Scientist: I'm looking at a nanobody against a metal-dependent hydrolase from Planctomycetota. The two starting sequences are below, with each chain numbered straight through from its first residue.

Target sequence: MIDVNVNLSRWPFRRLPYDETPRLIEKLLASGITEAWAGSFDGLLHQDVAGVNARLTAECRSSGGLLKPVGTIHPLLPDWEDDVRRCGEQYGMHAIRLNPNYHGYRLDDPVCDQLLDLAAERQLVVQVALKMEDVRTHHPLMKVPTVDVAPLEALVRRHPQARLVILNGSGTVTSAAAANLTTLGPVYFDISHAEQVGALEQLVKVVPHERLLFGSHFPFFNLESALLKFRESELGGAVTSAIQSGNAKTLMGKK
Starting nanobody: QVQLQESGGGLVQAGGSLRLSCAASGRTSGIFVKGWFRQAPGKEREFVAAIGTFSNVANYADSVKGRFTISRDNAKNTVYLQMNSLKPEDTAVYYCAALAREGDELAELYWGQGTQVTVSS

Computed backbone of the complex, before any changes:
Amino acid sequence: MIDVNVNLSRWPFRRLPYDETPRLIEKLLASGITEAWAGSFDGLLHQDVAGVNARLTAECRSSGGLLKPVGTIHPLLPDWEDDVRRCGEQYGMHAIRLNPNYHGYRLDDPVCDQLLDLAAERQLVVQVALKMEDVRTHHPLMKVPTVDVAPLEALVRRHPQARLVILNGSGTVTSAAAANLTTLGPVYFDISHAEQVGALEQLVKVVPHERLLFGSHFPFFNLESALLKFRESELGGAVTSAIQSGNAKTLMGKK
Amino acid sequence: QVQLQESGGGLVQAGGSLRLSCAASGRTSGIFVKGWFRQAPGKEREFVAAIGTFSNVANYADSVKGRFTISRDNAKNTVYLQMNSLKPEDTAVYYCAALAREGDELAELYWGQGTQVTVSS
Repeated sequence: MIDVNVNLSRWPFRRLPYDETPRLIEKLLASGITEAWAGSFDGLLHQDVAGVNARLTAECRSSGGLLKPVGTIHPLLPDWEDDVRRCGEQYGMHAIRLNPNYHGYRLDDPVCDQLLDLAAERQLVVQVALKMEDVRTHHPLMKVPTVDVAPLEALVRRHPQARLVILNGSGTVTSAAAANLTTLGPVYFDISHAEQVGALEQLVKVVPHERLLFGSHFPFFNLESALLKFRESELGGAVTSAIQSGNAKTLMGKK
Repeated sequence: QVQLQESGGGLVQAGGSLRLSCAASGRTSGIFVKGWFRQAPGKEREFVAAIGTFSNVANYADSVKGRFTISRDNAKNTVYLQMNSLKPEDTAVYYCAALAREGDELAELYWGQGTQVTVSS
């Protein structure tokens, strides 16, 4: 099973379970995860994003191939283009992760177009995380709104070859809007925020199941709860296998 | 290890304006957000506004939206609060606050000593 939505390091505002990488690895393996796409919480608030990506790469290297690093790009910082180059060329990453709400830009900012072009040149998958923590847990000084998705359709139309993964998008991007986006380009969605009973079963009726990815949002979310979504759904074995691993392999160009 | 110094408080008539400043000193490299709280006599300290050090995101309490503007000058490690259309209910001690993080440690909250703002009717 491939988990496309994992976070390493410590959350700055409270201790999370499994916020130490060895414990997180043990939990993933015990749960049947054989590949996890891991970003770093440090990329949200640190100004030294190059240092964050270097540490992330080193941590993932020591995981025996379980953790695949997903580098942070903050396109409003100086020299961010070199961070894209380092992620793709120096570290050999398959993906980068964006946090527009934490980094203070909108999806209609011209920097997003530049970023998608640079990522496409390096065949990088681009993950866009629409939110991180629940609004009820925000520190008063750090209230971070969910990413405004109104510009998302236009962005996809301008970059129809960009391989995009929308993380944490259920409840922000409607099922109908998600289905429409999949017709415009190679756009994928994780299921981390499809939390209501039967939500996954309803989602596959509207969004092509080939465009859905297993993503846990671990360690913010309980990993057992993410796995329970498949037990609660009346999906066929082929659909389940596709969401759990096959679709992520197709996204990366593997067979 | 972070020191915060407010300035710009004073007495102003309703409808008037004031500009508060907060300069940060000491170990400022880890500061990722600065902001303002206020406390009226006999009331709890309440959030007013905040702005990120490395982002253009500013947040405001509903009671001040459209009247107050927060801004920053990173070269001076300073945050500003422009207060327009002041009302008597804006009367309070205004406190600068900052969140800072070293490495992977939990974020730590720092406070200034406060500056008095008094709005007369």

Scientist: What does the binding site look like?

Colleague: On the target, two loops do much of the work: R10 to R15, and H139 to P145. Around them sit D42 and L45 in one helix, N101 to H103 in another, and the loop residues Q47, H74 and G104. So greasy patches lie beside charged and polar ones. In the starting nanobody, CDR1 residues F32 and V33 and framework residues F37 and F47 pack on hydrophobic target residues. CDR2 reaches Q47, H74, H103 and K143, and CDR3 covers the R10 to R15 loop and L141. Every structure and every verdict on binding here is computed; nobody has measured an affinity to back them up.

Scientist: Take F32L in CDR1 and G52R in CDR2, made together. How does that design do?

Colleague: Predicted affinity increases, so both swaps join the parent sequence. F32 packs on target F13, L45 and M142, while L32 keeps only L45. G52 has no steady contact, but R52 hydrogen-bonds to the backbone of N101, Y102 and K143 and packs on M142. A likely reason is that arginine's long, polar side chain offers hydrogen bonds glycine cannot. Still, the swaps arrive together, so neither can claim the gain alone.

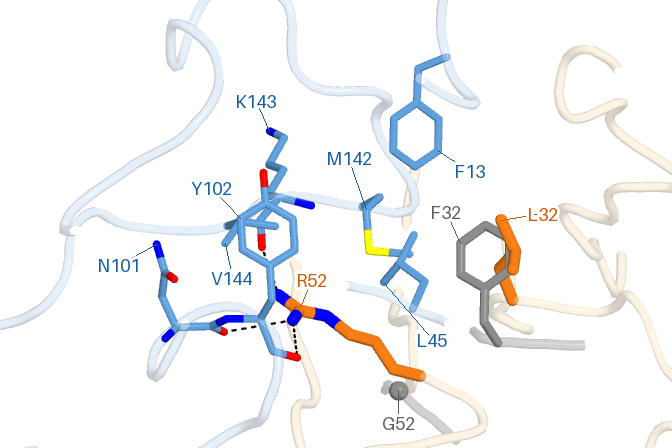
F32L and G52R in the binder, old side chains in gray and new ones in orange, with target residues F13, L45, N101, Y102, M142, K143 and V144 in blue. Dashes in these pictures mark polar contacts in a single prediction; the text follows the consensus of the predictions, so the two can differ.

Scientist: Next to L32 is V33. What about V33A?

Colleague: This design is predicted to bind better, and A33 enters the parent sequence. V33 touches target L141 and M142; A33 holds on to L141 only. Meanwhile the binder's L99 and L109, both in CDR3, now pack on L141 too. Perhaps the smaller side chain leaves more room for those leucines around L141.

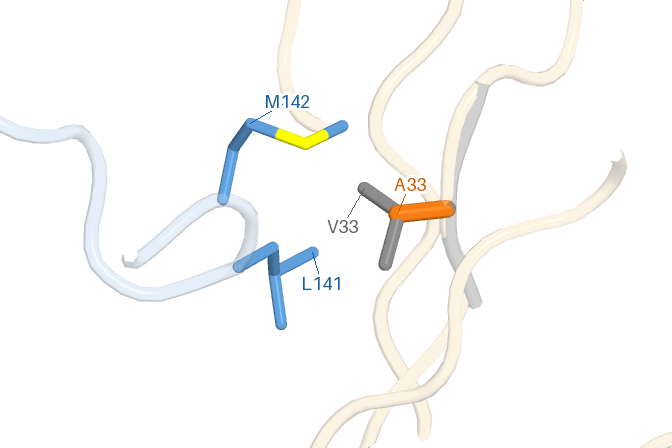
V33A in the binder, with target residues L141 and M142.

Scientist: In CDR2, A50V and V57Q go in as a pair. What happens?

Colleague: Predicted affinity decreases sharply, and the parent sequence stays as it is. V50 still packs on target L141, as A50 does, and Q57 settles on G104, where V57 makes only slight contact. The losses are elsewhere: R52 gives up its hydrogen bond to the backbone of Y102, R101 its salt bridge with D42, and F47 its packing on P140. Those losses may contribute, but nothing separates the effect of one swap from the other.

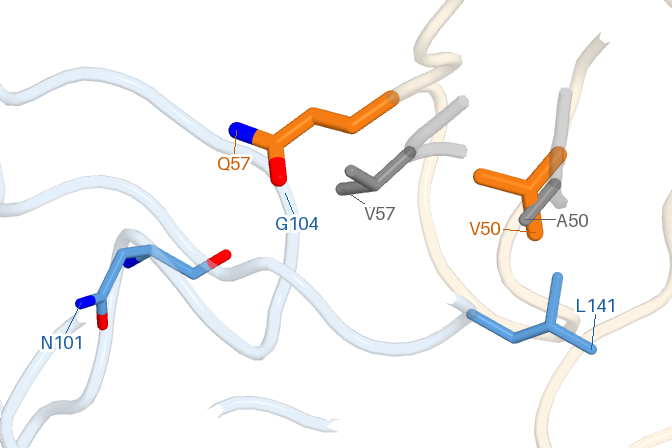
A50V and V57Q in the binder, with target residues N101, G104 and L141.

Scientist: Over in CDR3, L106 faces the arginines of the first loop. How does L106F fare?

Colleague: It is predicted to bind worse, so L106 stays. The leucine packs on target R14, and the phenylalanine covers both R14 and R15. Against that, the neighbouring A107 no longer packs on P12. The larger ring may disturb how CDR3 sits on this loop, though the contacts alone don't settle it.

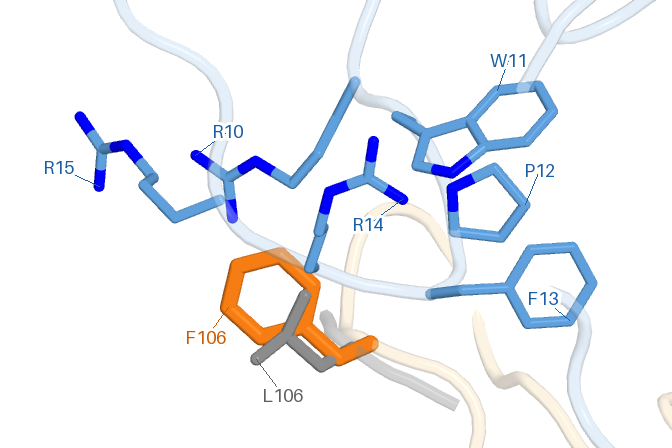
L106F in the binder, with target residues R10, W11, P12, F13, R14 and R15.

Scientist: And F54M in CDR2?

Colleague: Predicted affinity is essentially unchanged, and F54 remains in the parent sequence. F54 packs on target Q47, and its backbone hydrogen-bonds to H74. M54 keeps Q47 and adds L45, but that backbone bond is gone. Both side chains are large and hydrophobic, which may be why one serves about as well as the other.

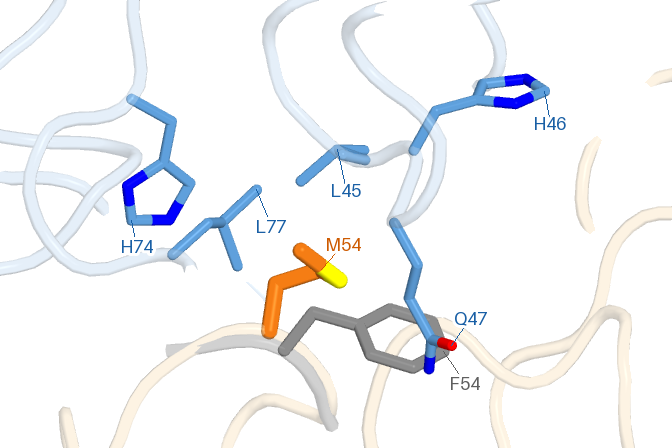
F54M in the binder, with target residues L45, H46, Q47, H74 and L77.

Scientist: Two CDR3 swaps together now, L99V and D104E. Where does that design land?

Colleague: Level with the parent sequence, as far as the predictions can tell, so neither swap is carried forward. V99 packs on the same target residues as L99: F13, H139 and L141. E104 forms a salt bridge with R10, where D104 only packs against it. Yet F47 loses P140 and L141, and L109 loses H139. Gains and losses may roughly cancel, but the pairing hides what each swap does.

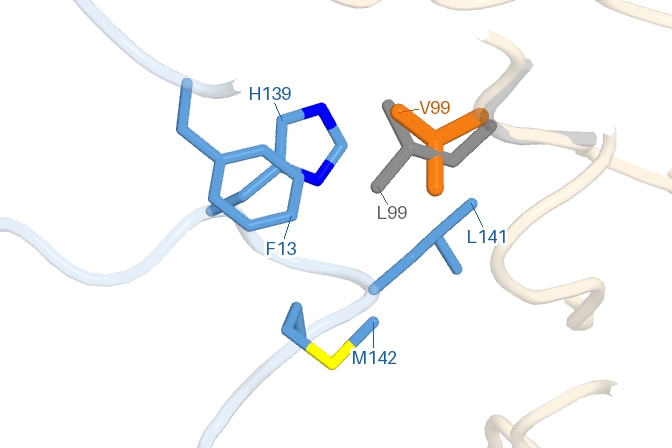
L99V in the binder, from the design that also carries D104E, with target residues F13, H139, L141 and M142.

Scientist: What if L99 becomes a serine, L99S?

Colleague: Predicted affinity drops a great deal, and L99 stays. S99 gains a hydrogen bond to target H139 and still touches L141, but it no longer packs on F13. F47 also lets go of P140 and L141, and R101 loses its hydrogen bond to the backbone of R10. The simplest inference is that a small, polar side chain can't replace leucine's greasy bulk here.

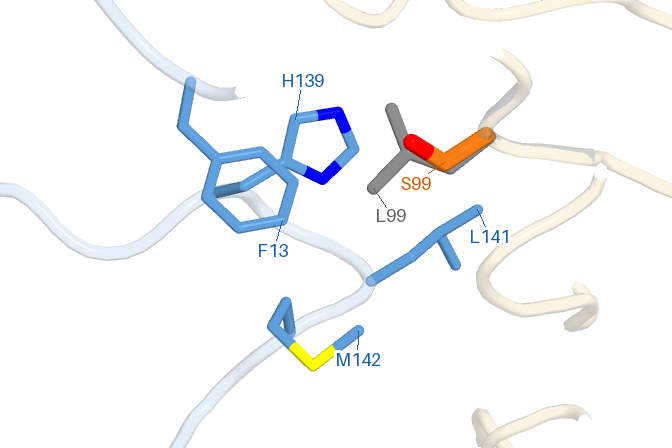
L99S in the binder, with target residues F13, H139, L141 and M142.

Scientist: Back to CDR1. How about L32W?

Colleague: That one is predicted to bind far worse, so L32 keeps its place. W32 still packs on target L45 and even adds P12, while L99 picks up M142. No contact is lost, so the contacts don't explain the fall. Tryptophan's size may be too much for this spot, but that is only an inference.

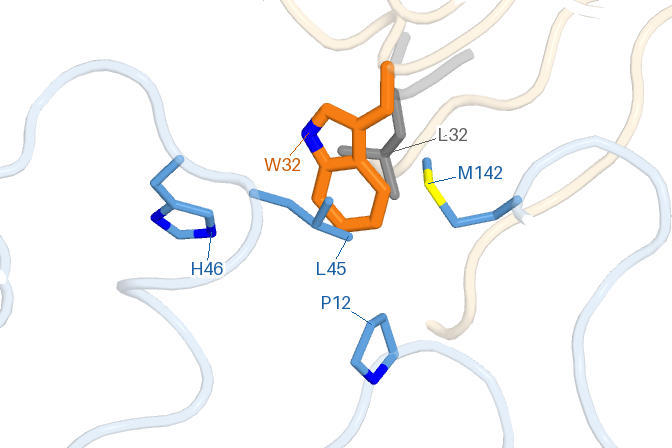
L32W in the binder, with target residues P12, L45, H46 and M142.

Scientist: S55 in CDR2 sits against the target's second helix. Does S55D change much?

Colleague: Predicted affinity decreases, and the serine stays. S55 packs on target H103, whereas D55 shifts to G104. F54 turns from Q47 to Y102 and M142, F47 drops L141, and R52 loses its bond to the backbone of Y102. The new negative charge finds no salt bridge here, which may be part of the cost.

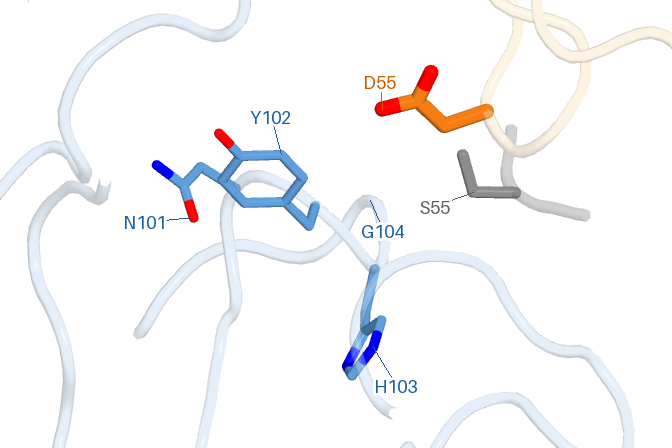
S55D in the binder, with target residues N101, Y102, H103 and G104.

Scientist: G35D puts a side chain where CDR1 has a glycine. What comes of it?

Colleague: It is predicted to bind much worse, and G35 remains. The glycine only grazes target L141. For D35 the predictions give no reliable placement against the target, so there are no new contacts to read. A bulkier, charged residue near hydrophobic L141 is a plausible problem, no more than that.

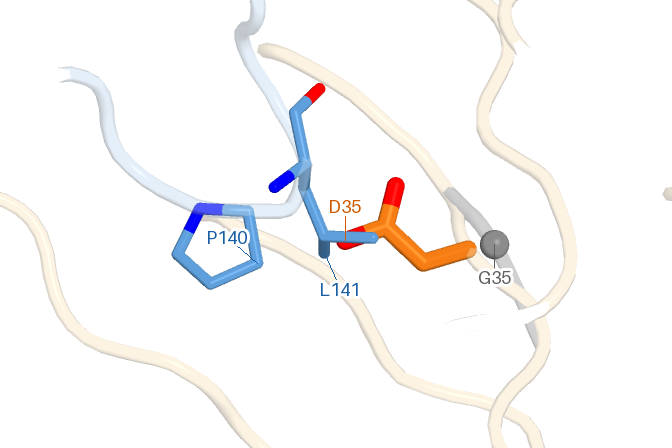
G35D in the binder, laid onto the parent's pose, with target residues P140 and L141.

Scientist: L109 is near the end of CDR3. What does L109E do?

Colleague: Predicted affinity increases, and E109 becomes part of the parent sequence. L109 packs on target H139 and L141. E109 gives up L141 but stays against H139 and adds a hydrogen bond to it. This comes despite losses elsewhere: F47 from L141, A107 from P12, and the salt bridge between R101 and D42. An acidic side chain probably suits the polar histidine better than a leucine does.

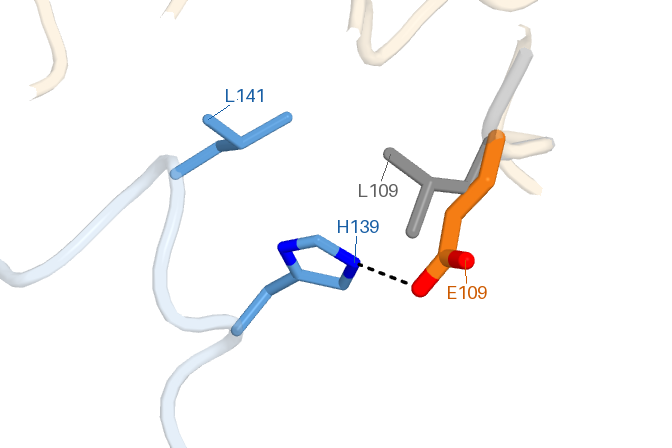
L109E in the binder, with target residues H139 and L141.

Scientist: Position 106 again, this time L106Y. Does a hydroxyl on the ring matter?

Colleague: The design is predicted to bind worse, so L106 stays. Y106 reaches further than L106, packing on target R10, R14 and R15 and hydrogen-bonding to D19. R101 also regains its salt bridge with D42. But the binder's D104 loses its salt bridge with R10. Losing that charge pairing may outweigh the added contacts.

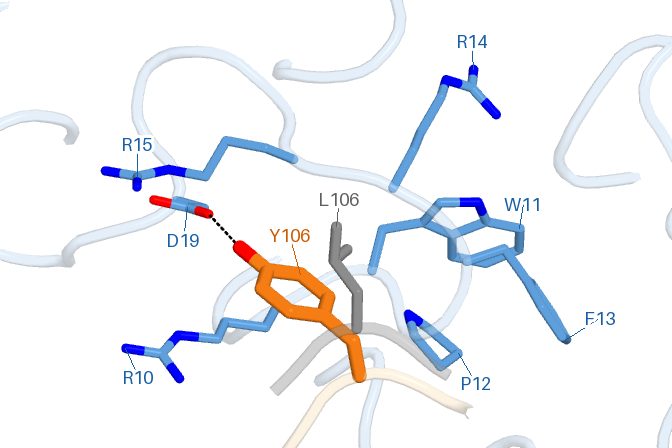
L106Y in the binder, with target residues R10, W11, P12, F13, R14, R15 and D19.

Scientist: And L99F, a larger hydrophobic side chain at 99?

Colleague: Predicted affinity falls steeply, and leucine holds the position. F99 packs on the same three target residues as L99, namely F13, H139 and L141. The only listed loss is A107's packing on F13, which hardly accounts for so large a drop. The ring may simply be too bulky there.

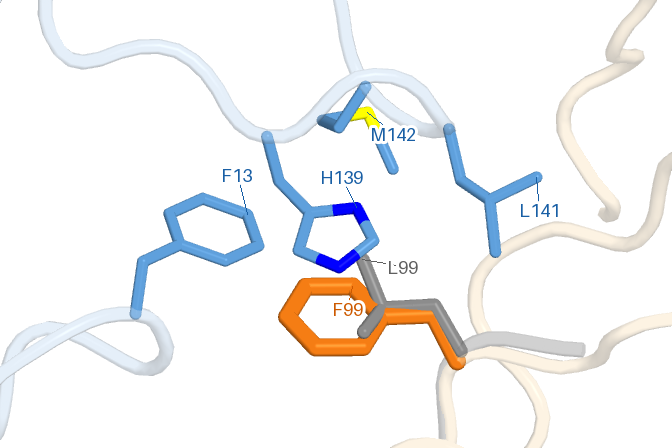
L99F in the binder, with target residues F13, H139, L141 and M142.

Scientist: Suppose L106Y is combined with R101I. Does that change the picture?

Colleague: The pair is predicted to bind worse than the parent sequence, and both original residues stay. I101 still packs on target P12 but can't make R101's hydrogen bond to the backbone of R10. Y106 spreads over R10, P12, R14 and R15. D104 again loses its salt bridge with R10, keeping only a backbone hydrogen bond, and now lies near D42, another negative charge. That repulsion may hurt. L106Y is predicted to bind worse by itself too, so R101I's own share is unclear.

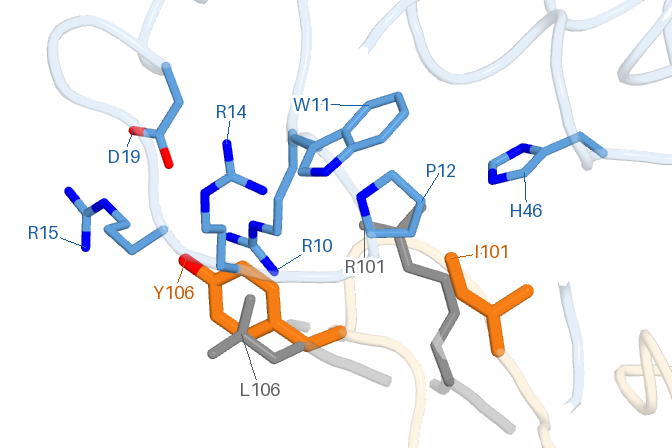
R101I and L106Y in the binder, with target residues R10, W11, P12, R14, R15, D19 and H46.

Scientist: Then A107S, beside it in CDR3?

Colleague: Predicted affinity decreases, and A107 stays. The backbone hydrogen bond between position 107 and target P12 survives, and S107's side chain adds another to P12's backbone. What disappears is the packing on F13. A polar hydroxyl is probably a poorer neighbour for that aromatic ring than alanine's methyl group.

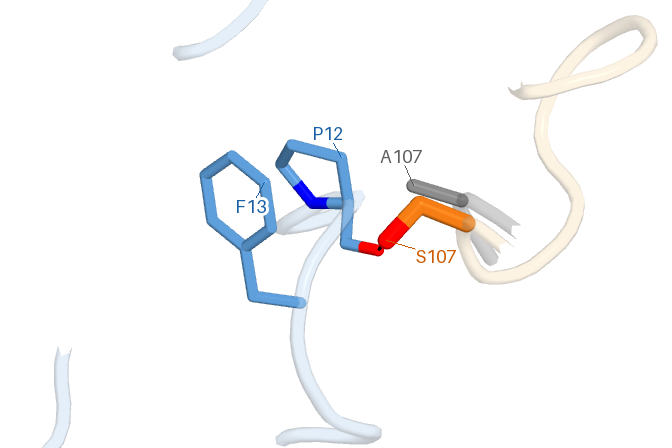
A107S in the binder, with target residues P12 and F13.

Scientist: So which design comes out on top overall?

Colleague: The parent sequence as it now stands, carrying F32L, V33A, G52R and L109E. It is predicted to bind far better than the starting nanobody, and its modelled interface is a confident one.

Final nanobody: QVQLQESGGGLVQAGGSLRLSCAASGRTSGILAKGWFRQAPGKEREFVAAIRTFSNVANYADSVKGRFTISRDNAKNTVYLQMNSLKPEDTAVYYCAALAREGDELAEEYWGQGTQVTVSS

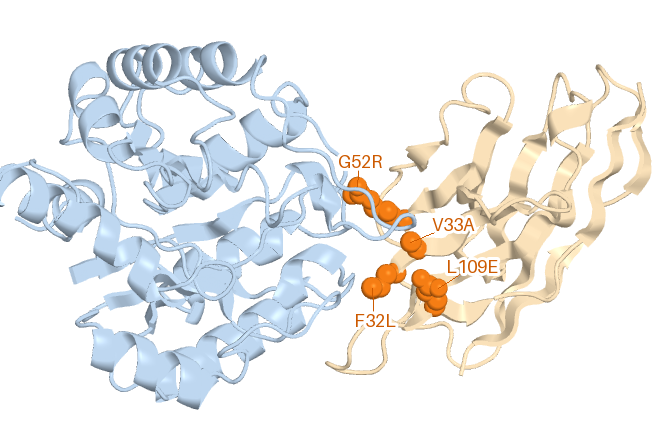
The whole final complex, with the target in pale blue, the binder in pale orange, and the side chains that differ from the start as orange spheres.

Scientist: What does this target want from a binder, then?

Colleague: The predictions favor a compact hydrophobic core around target F13, L45 and L141. Position 99 wants a mid-sized aliphatic side chain: leucine works, valine looks tolerable though tested only alongside D104E, and serine and phenylalanine are both predicted to be much worse. Alanine is favored at 33 and at 107, and leucine over tryptophan at 32. At 54, phenylalanine and methionine look interchangeable.

Around that core, polar groups should meet polar partners. E109 suits H139, and R52 suits the exposed backbone of N101, Y102 and K143, though its benefit is never separated from F32L. R101 and D104 link to R10, and keeping both seems prudent, even if neither is tested alone.

What to avoid is extra bulk or charge without a good partner: an aromatic ring at 106, where leucine is favored, or an aspartate at 35 or 55. Changing 50 and 57 together is also predicted to be costly, for reasons that remain unclear. And a new contact is no guarantee: several of these swaps add one and are still predicted to bind worse.